A binder for the DUF6504 domain-containing protein of Candidatus Hakubella thermalkaliphila faced a mixed surface. The strands at this site displayed leucines and aromatic rings right beside positively charged arginines. Covering nonpolar groups generally pays, while taking water away from a charge is costly unless a polar partner replaces it.

The target sequence was: MSKLYHEPIEVEFTKDGFRSFRWRGNYYRIQRVCGLWRERHGWWAQEGEVERLHLRVEAHNQGIYDLYRDRTKGRWYLERIWD

The starting design was a helical minibinder of 72 residues: SEEIEEMVEIIKEFIEDIMEEDGSAEEAAKVAKQLADFMFEELGSNPDEYRDVLKELMQFVSELEEEFQENN

Computed backbone of the complex, before any changes:
Amino acid sequence: MSKLYHEPIEVEFTKDGFRSFRWRGNYYRIQRVCGLWRERHGWWAQEGEVERLHLRVEAHNQGIYDLYRDRTKGRWYLERIWD
Amino acid sequence: SEEIEEMVEIIKEFIEDIMEEDGSAEEAAKVAKQLADFMFEELGSNPDEYRDVLKELMQFVSELEEEFQENN
């Protein structure tokens, strides 16, 4: 089961790669990458132009989080939390 | 393969965005390796292909680092 959020987050990069993200004031340490994909729609699509780089991660609490970089806005978002 | 080429393209886009967001070339390189490791874990590995992909990604980081320094 999952919940959809699409809320801004802060992502930290370090000499260990993707290290953590912060969401609603809480810190989530990234343990491993579980997924990687691109979502891309041109200006002709119904939703308009979308360019998103998606990253599914497992955090230290063993939770699974879907994150994405919105390349159009230049911001990171939490898309979804999985149970 | 086409799957590997597509994933390499996605990793390069992550590299670009990280370096534009004030990430260092070193941080971008570490992210690139992290994502490349995932990619080869997921798709199965040919050690020679993995090595060649890593070289390509590290060269791309170096080229971007040089480009950003020239523009700033």
């Amino acid at each position: 089961m999952s919940k959809l959020y699409h809320e801004p987050i802060e992502v930290e990069f370090t000499k260990d790669g993707f290290r953590s993200f912060r969401w609603r004031g809480n810190y989530y340490r990234i343990q491993r990458v579980c997924g990687l994909w691109r979502e891309r729609h041109g200006w002709w699509a119904q939703e308009g132009e979308v360019e998103r780089l998606h990253l599914r991660v497992e955090a230290h609490n063993q939770g699974i989080y879907d994150l994405y970089r919105d390349r159009t806005k230049g911001r990171w978002y939490l898309e979804r939390i999985w149970d | 393969s086409e799957e590997i080429e597509e994933m390499v393209e996605i990793i390069k886009e992550f590299i670009e965005d990280i370096m534009e967001e004030d990430g260092s070339a070193e941080e971008a390189a570490k992210v690139a390796k992290q994502l490349a490791d995932f990619m080869f874990e997921e798709l199965g590995s040919n050690p020679d292909e993995y090595r060649d992909v890593l070289k390509e990604l590290m060269q791309f980081v170096s080229e971007l680092e040089e480009e950003f320094q020239e523009n700033n």

All structures here, and all verdicts of stronger, weaker or unchanged binding, came from computation rather than measurement. Each variant was made from the best design so far, called the parent, and compared with it.

The first variant combined M7Q, E9L, E13K and E16I in helix 1, and was a far poorer predicted binder. In the parent, M7 had rested on target L36, while the glutamates formed salt bridges to the target: E9 with R38, E16 with R71, and E13 with both. The variant had no reliable bound structure. Removing these acids and placing a lysine near arginines plausibly spoiled the charge match, though no single substitution could be blamed.

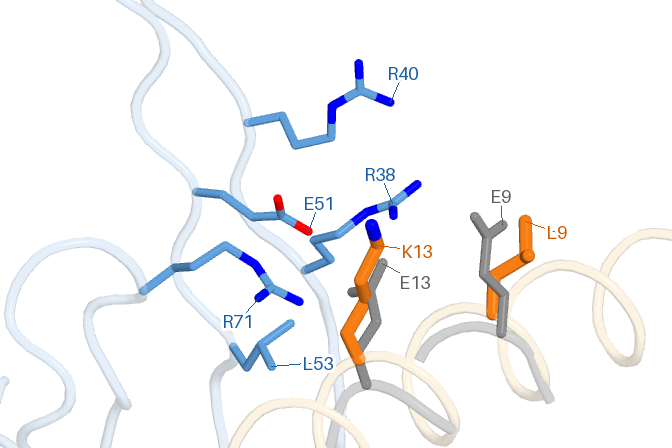
E13K and E9L near target R38, R40 and R71, with old side chains in gray, new ones in orange and target residues in blue. In every panel, a dashed line is a polar contact in that particular model; the discussion ignores those that don't recur across predictions.

Together, E9L, E13N, F14A and E26M produced a large predicted loss. Binder F14 had sat among target F18, L36, L53 and W76, a hydrophobic cluster that alanine would be too small to fill. The acids at binder positions 9 and 13 went too, whereas E26 had only grazed target K15. Losing the ring was a reasonable suspect, but the variant could not be placed with enough confidence to check.

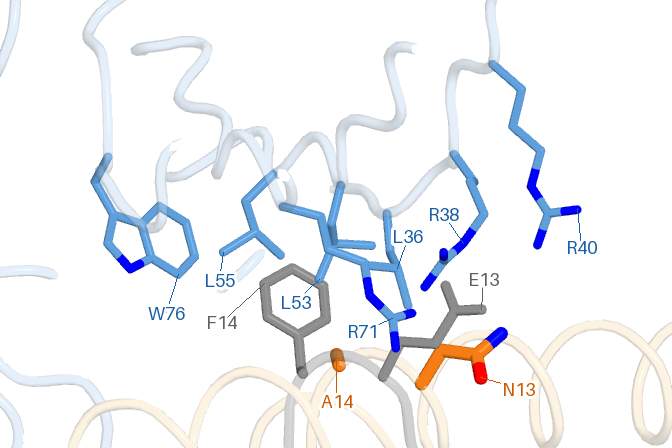
E13N and F14A with target L36, R38, L53, R71 and W76.

On its own, E13L was predicted to be harmless. The leucine gave up the salt bridges to target R38 and R71, but lay against both arginines and kept the contact with target L53. Arginine has a hydrocarbon stalk beneath its charged tip, so nonpolar packing may have made up for the lost pairing. With no clear advantage, the substitution was not kept.

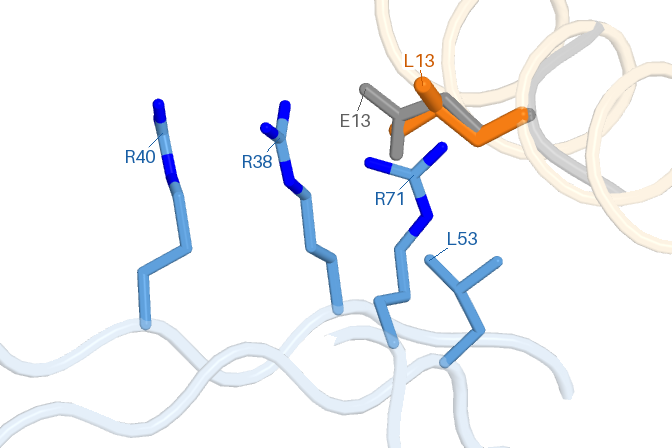
E13L beside target R38, R40, L53 and R71.

Predicted affinity decreased with D17Q. This helix 1 aspartate had formed salt bridges with target R69 and R71, while the neutral glutamine touched and hydrogen-bonded to R69 alone. Binder E13 also lost its hold on R71, suggesting that D17 had helped position that loop arginine for a neighbor as well as attracting it.

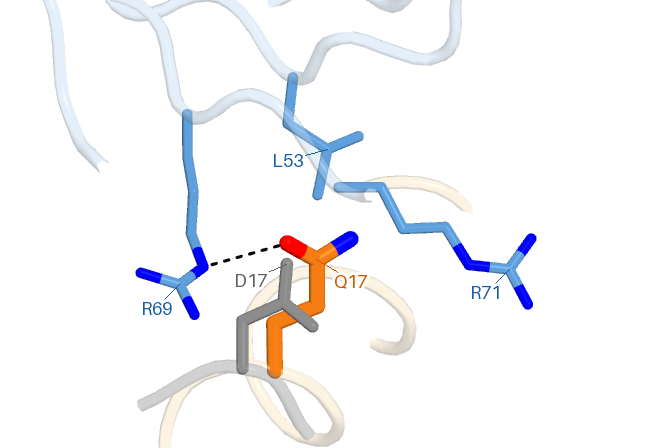
D17Q with target L53, R69 and R71.

A variant carrying D17W, I18L, V31H and F38Y was predicted to destabilize the complex severely. Besides removing the acid at position 17, it altered binder residues that had covered the target: I18 on F13, V31 on G17 and F18, and F38 along the strand from V33 to L36. No trustworthy pose emerged. Lost charge, extra bulk and polar groups in snug nonpolar spots could all have contributed.

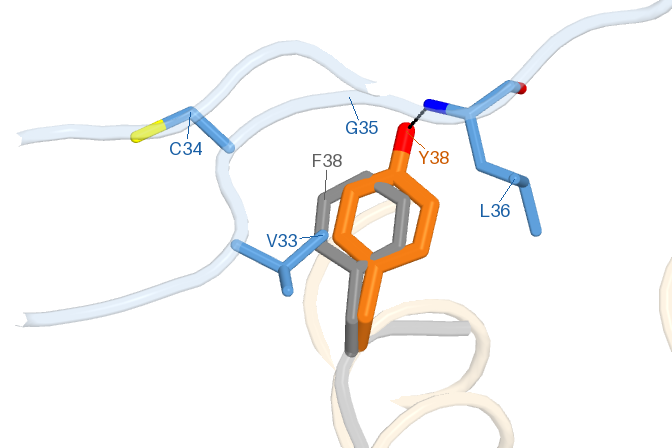
F38Y alongside target V33, C34, G35 and L36.

The helix 2 substitution E27H was predicted to be helpful. Glutamate had lain against target F13 and T14, and histidine preserved those contacts while adding a hydrogen bond to the backbone of F13. Its compact ring can offer a flat packing surface and a polar nitrogen at once, which probably suited this meeting of strand and loop. This variant became the parent.

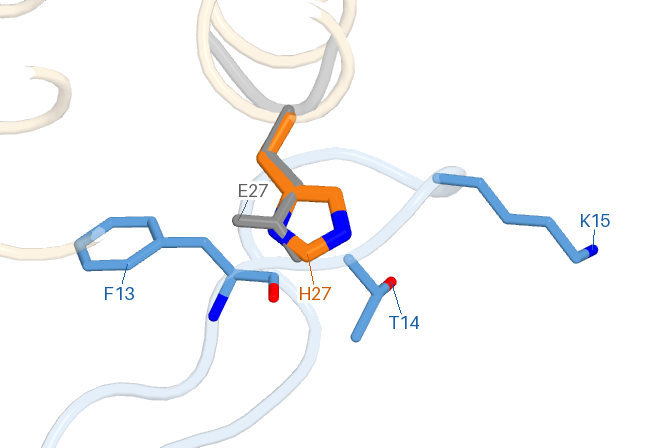
E27H next to target F13, T14 and K15.

Tried again in this background, E13L left predicted affinity essentially unchanged. Here the binder's glutamate had paired with target R40 as well as R38 and R71, and leucine traded those salt bridges for packing against target R38, L53 and R71. Even a well-connected surface charge may bring little net benefit, since it must shed water to make its pairs. The parent retained E13.

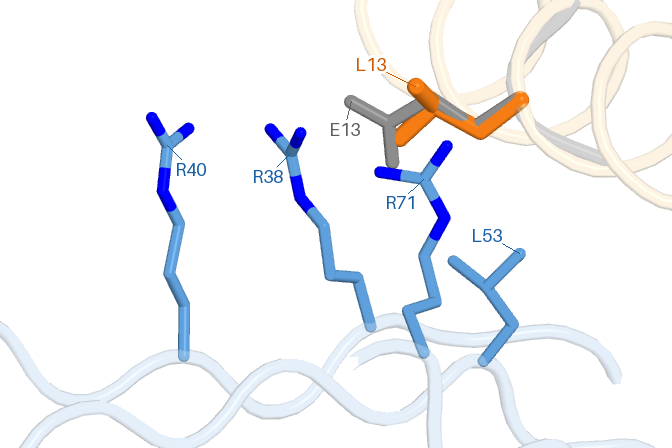
E13L in the H27 background, with target R38, R40, L53 and R71.

E66A made no appreciable difference to predicted binding. The position lay in helix 3, where neither glutamate nor alanine had any lasting contact with the target, so there was little at the interface to gain or lose. It was not carried forward.

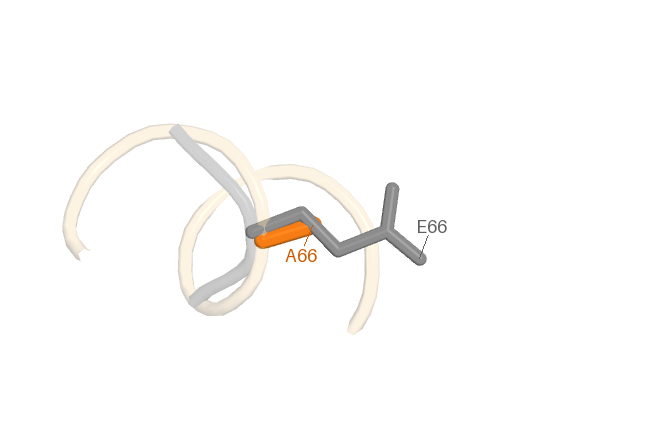
E66A on the binder, with no target residue near enough to be drawn.

The combination of I11V, E13L, F14L and K30Y was predicted to be harmful. At binder position 14, leucine touched target L53 and L55 but missed F18, L36 and W76, which the phenylalanine had reached. The shorter V11 hardly met target L36, while Y30 lay against target T14 as well as K15. Binder Q34 gained a hydrogen bond to the backbone of target D16, but H27 lost its bond to target F13. Since E13L alone had been neutral, thinner packing over the hydrophobic cluster was a likely explanation.

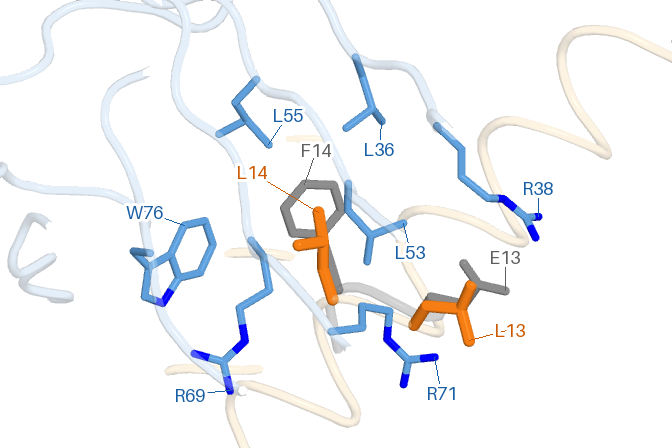
F14L and E13L among target L36, R38, L53, L55, R71 and W76.

Shortening an acid with E9D gave neither a predicted gain nor a loss. In this parent, E9 only brushed target R38, and aspartate did the same. The charge was conserved and the contact marginal, which probably explained the indifference. E9 stayed.

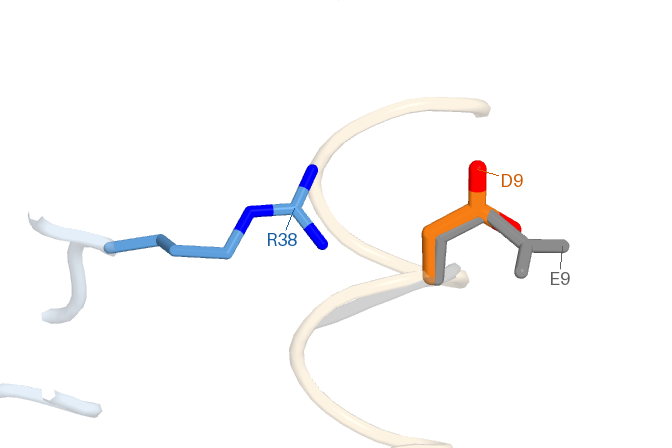
E9D near target R38.

With E21K, H27N, L35A and F38W, predicted affinity decreased sharply. Binder E21 had made a salt bridge with target R69 and a hydrogen bond to W76; lysine instead brought a positive charge up to that arginine. N27 kept only its packing against target F13, and A35 scarcely reached target L36, where leucine had covered F18, V33 and L36. W38 lay along the same strand as its predecessor. Elsewhere, binder I10 slipped off target L36, and E13 came close to the like-charged target E51. Repulsion and lost packing probably acted together.

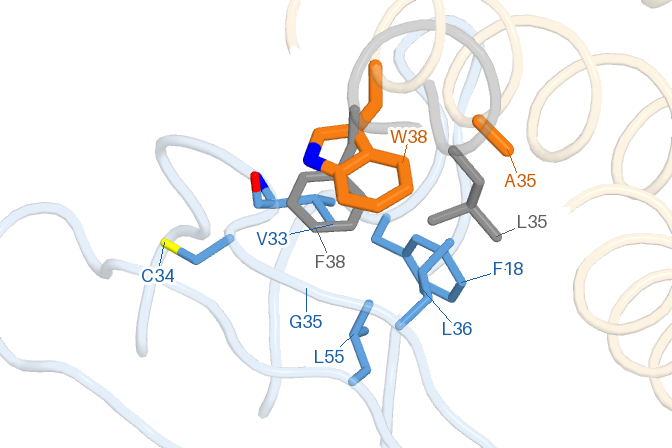
F38W and L35A with target F18, V33, C34, G35 and L36.

The single substitution I10Q caused a large predicted loss. The helix 1 isoleucine had nestled against target L36, W37 and R38, and with glutamine there was no convincing bound arrangement. Glutamine is comparable in size, but its amide needs hydrogen-bond partners once it leaves water. The result suggested that this spot depended on a nonpolar side chain lying closely against the strand.

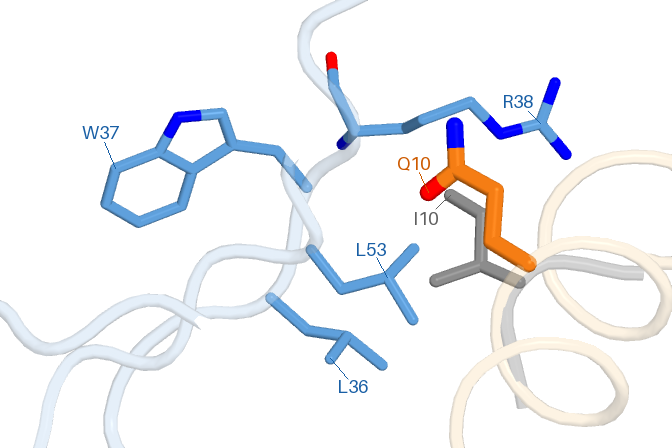
I10Q, laid onto the parent's pose, with target L36, W37, R38 and L53.

Introducing M7I, F14I, D17H and Q34R made a much poorer predicted binder. The set removed the aromatic ring at binder position 14 and the acid facing target R69 and R71. It also replaced Q34, which had rested on target G17, F18 and V33 and hydrogen-bonded to the F18 backbone. The variant's placement was too uncertain to read new contacts, although the outcome agreed with earlier variants that altered positions 14 and 17.

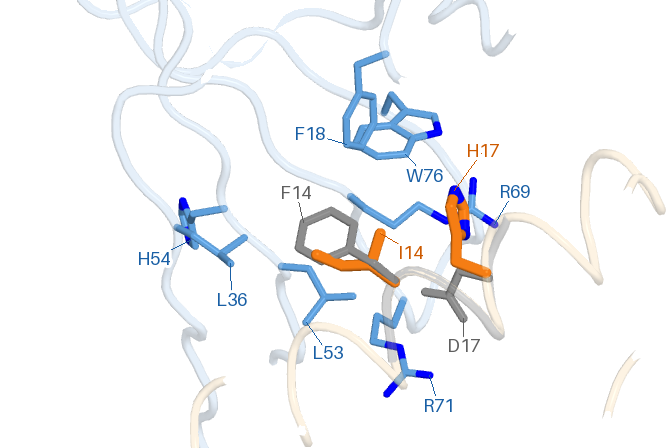
F14I and D17H, laid onto the parent's pose, with target F18, L36, L53, R69, R71 and W76.

E21Y was predicted to be about neutral. Tyrosine surrendered the salt bridge to target R69 and the hydrogen bond to W76, but settled against target V11, F13 and W76 and hydrogen-bonded to the V11 backbone. Meanwhile, binder E20 took over the pairing with R69. One set of interactions apparently balanced the other, and the parent kept its glutamate.

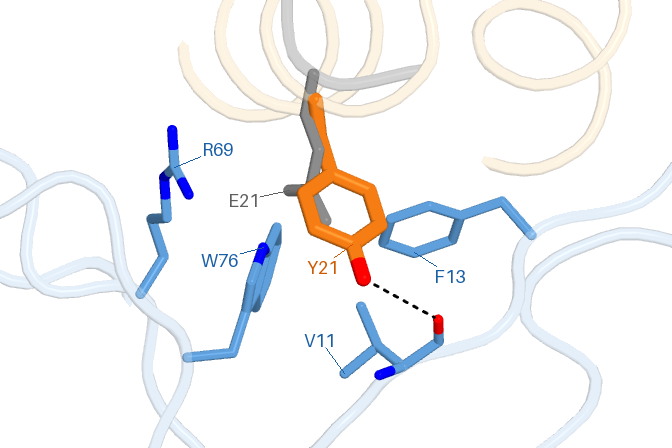
E21Y with target V11, F13, R69 and W76.

Enlarging the ring with H27W was predicted to destabilize the complex. Tryptophan still touched target F13 and T14, but the hydrogen bond to the F13 backbone disappeared. A bigger aromatic surface seemed a poor replacement for a well-placed polar atom.

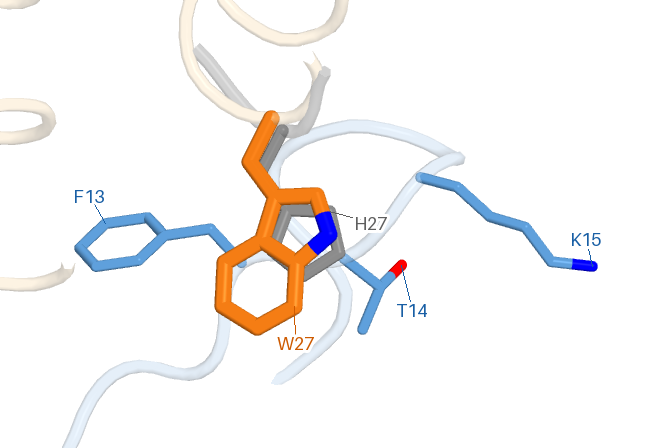
H27W against target F13, T14 and K15.

At the same position, H27Q gave a predicted loss. Glutamine kept the backbone hydrogen bond and the packing at target F13, yet no longer rested on T14. Read alongside glutamate and tryptophan, this implied that histidine's advantage came from supplying the bond and the broader packing together.

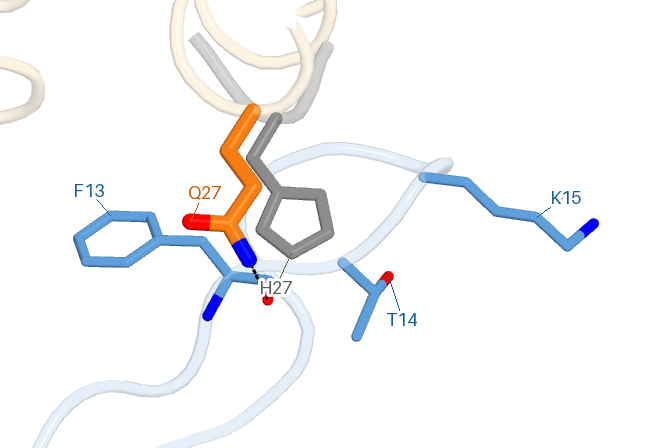
H27Q beside target F13, T14 and K15.

A variant with I11R, E13D, E16N and K30G was a better predicted binder. R11 still leaned on target L36, presumably through its hydrocarbon stalk. D13 kept salt bridges to target R38 and R71 and the contact with L53, though it lost R40 and sat near the negative E51. N16 gave up a salt bridge and only skimmed target R71. G30 lightly touched the target loop from T14 to G17, and binder E26 now lay against K15, as K30 had before. Removing the lysine may have eased the approach to that loop, but the contacts did not clearly explain the gain. All four substitutions were kept, with none individually credited.

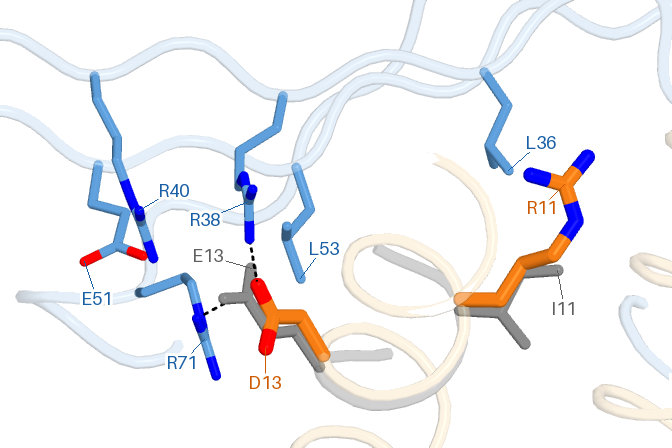
E13D and I11R with target L36, R38, R40, E51, L53 and R71.

That variant was the best overall and a far better predicted binder than the start, carrying I11R, E13D, E16N, E27H and K30G: SEEIEEMVEIRKDFINDIMEEDGSAEHAAGVAKQLADFMFEELGSNPDEYRDVLKELMQFVSELEEEFQENN

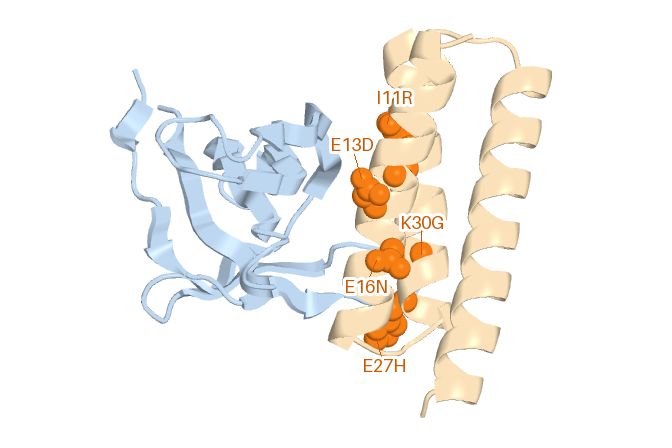
The whole final complex, with the target in pale blue, the binder in pale orange and side chains that differ from the start as orange spheres.

For this target, the predictions favored a hydrophobic center with specific polar partners around it. Binder position 10 called for a nonpolar side chain such as isoleucine against the strand bearing target L36. Phenylalanine appeared to suit position 14, over target F18, L36, L53 and W76, with binder I18, V31, Q34, L35 and F38 extending the contact surface, although these positions were only changed in groups. At the rim, the preferred residues were an acid at position 17, facing target R69 and R71, and histidine at 27, both packing against the target and bonding to its F13 backbone.

Other binder positions had more freedom: 9 accepted either acid, 13 an acid or leucine, and 21 glutamate or tyrosine. The predictions argued against an amide at position 10, neutralizing 17, or keeping only part of histidine's role at 27. Less directly, they also discouraged shrinking the central hydrophobic side chains and pointing lysines at the target's arginines.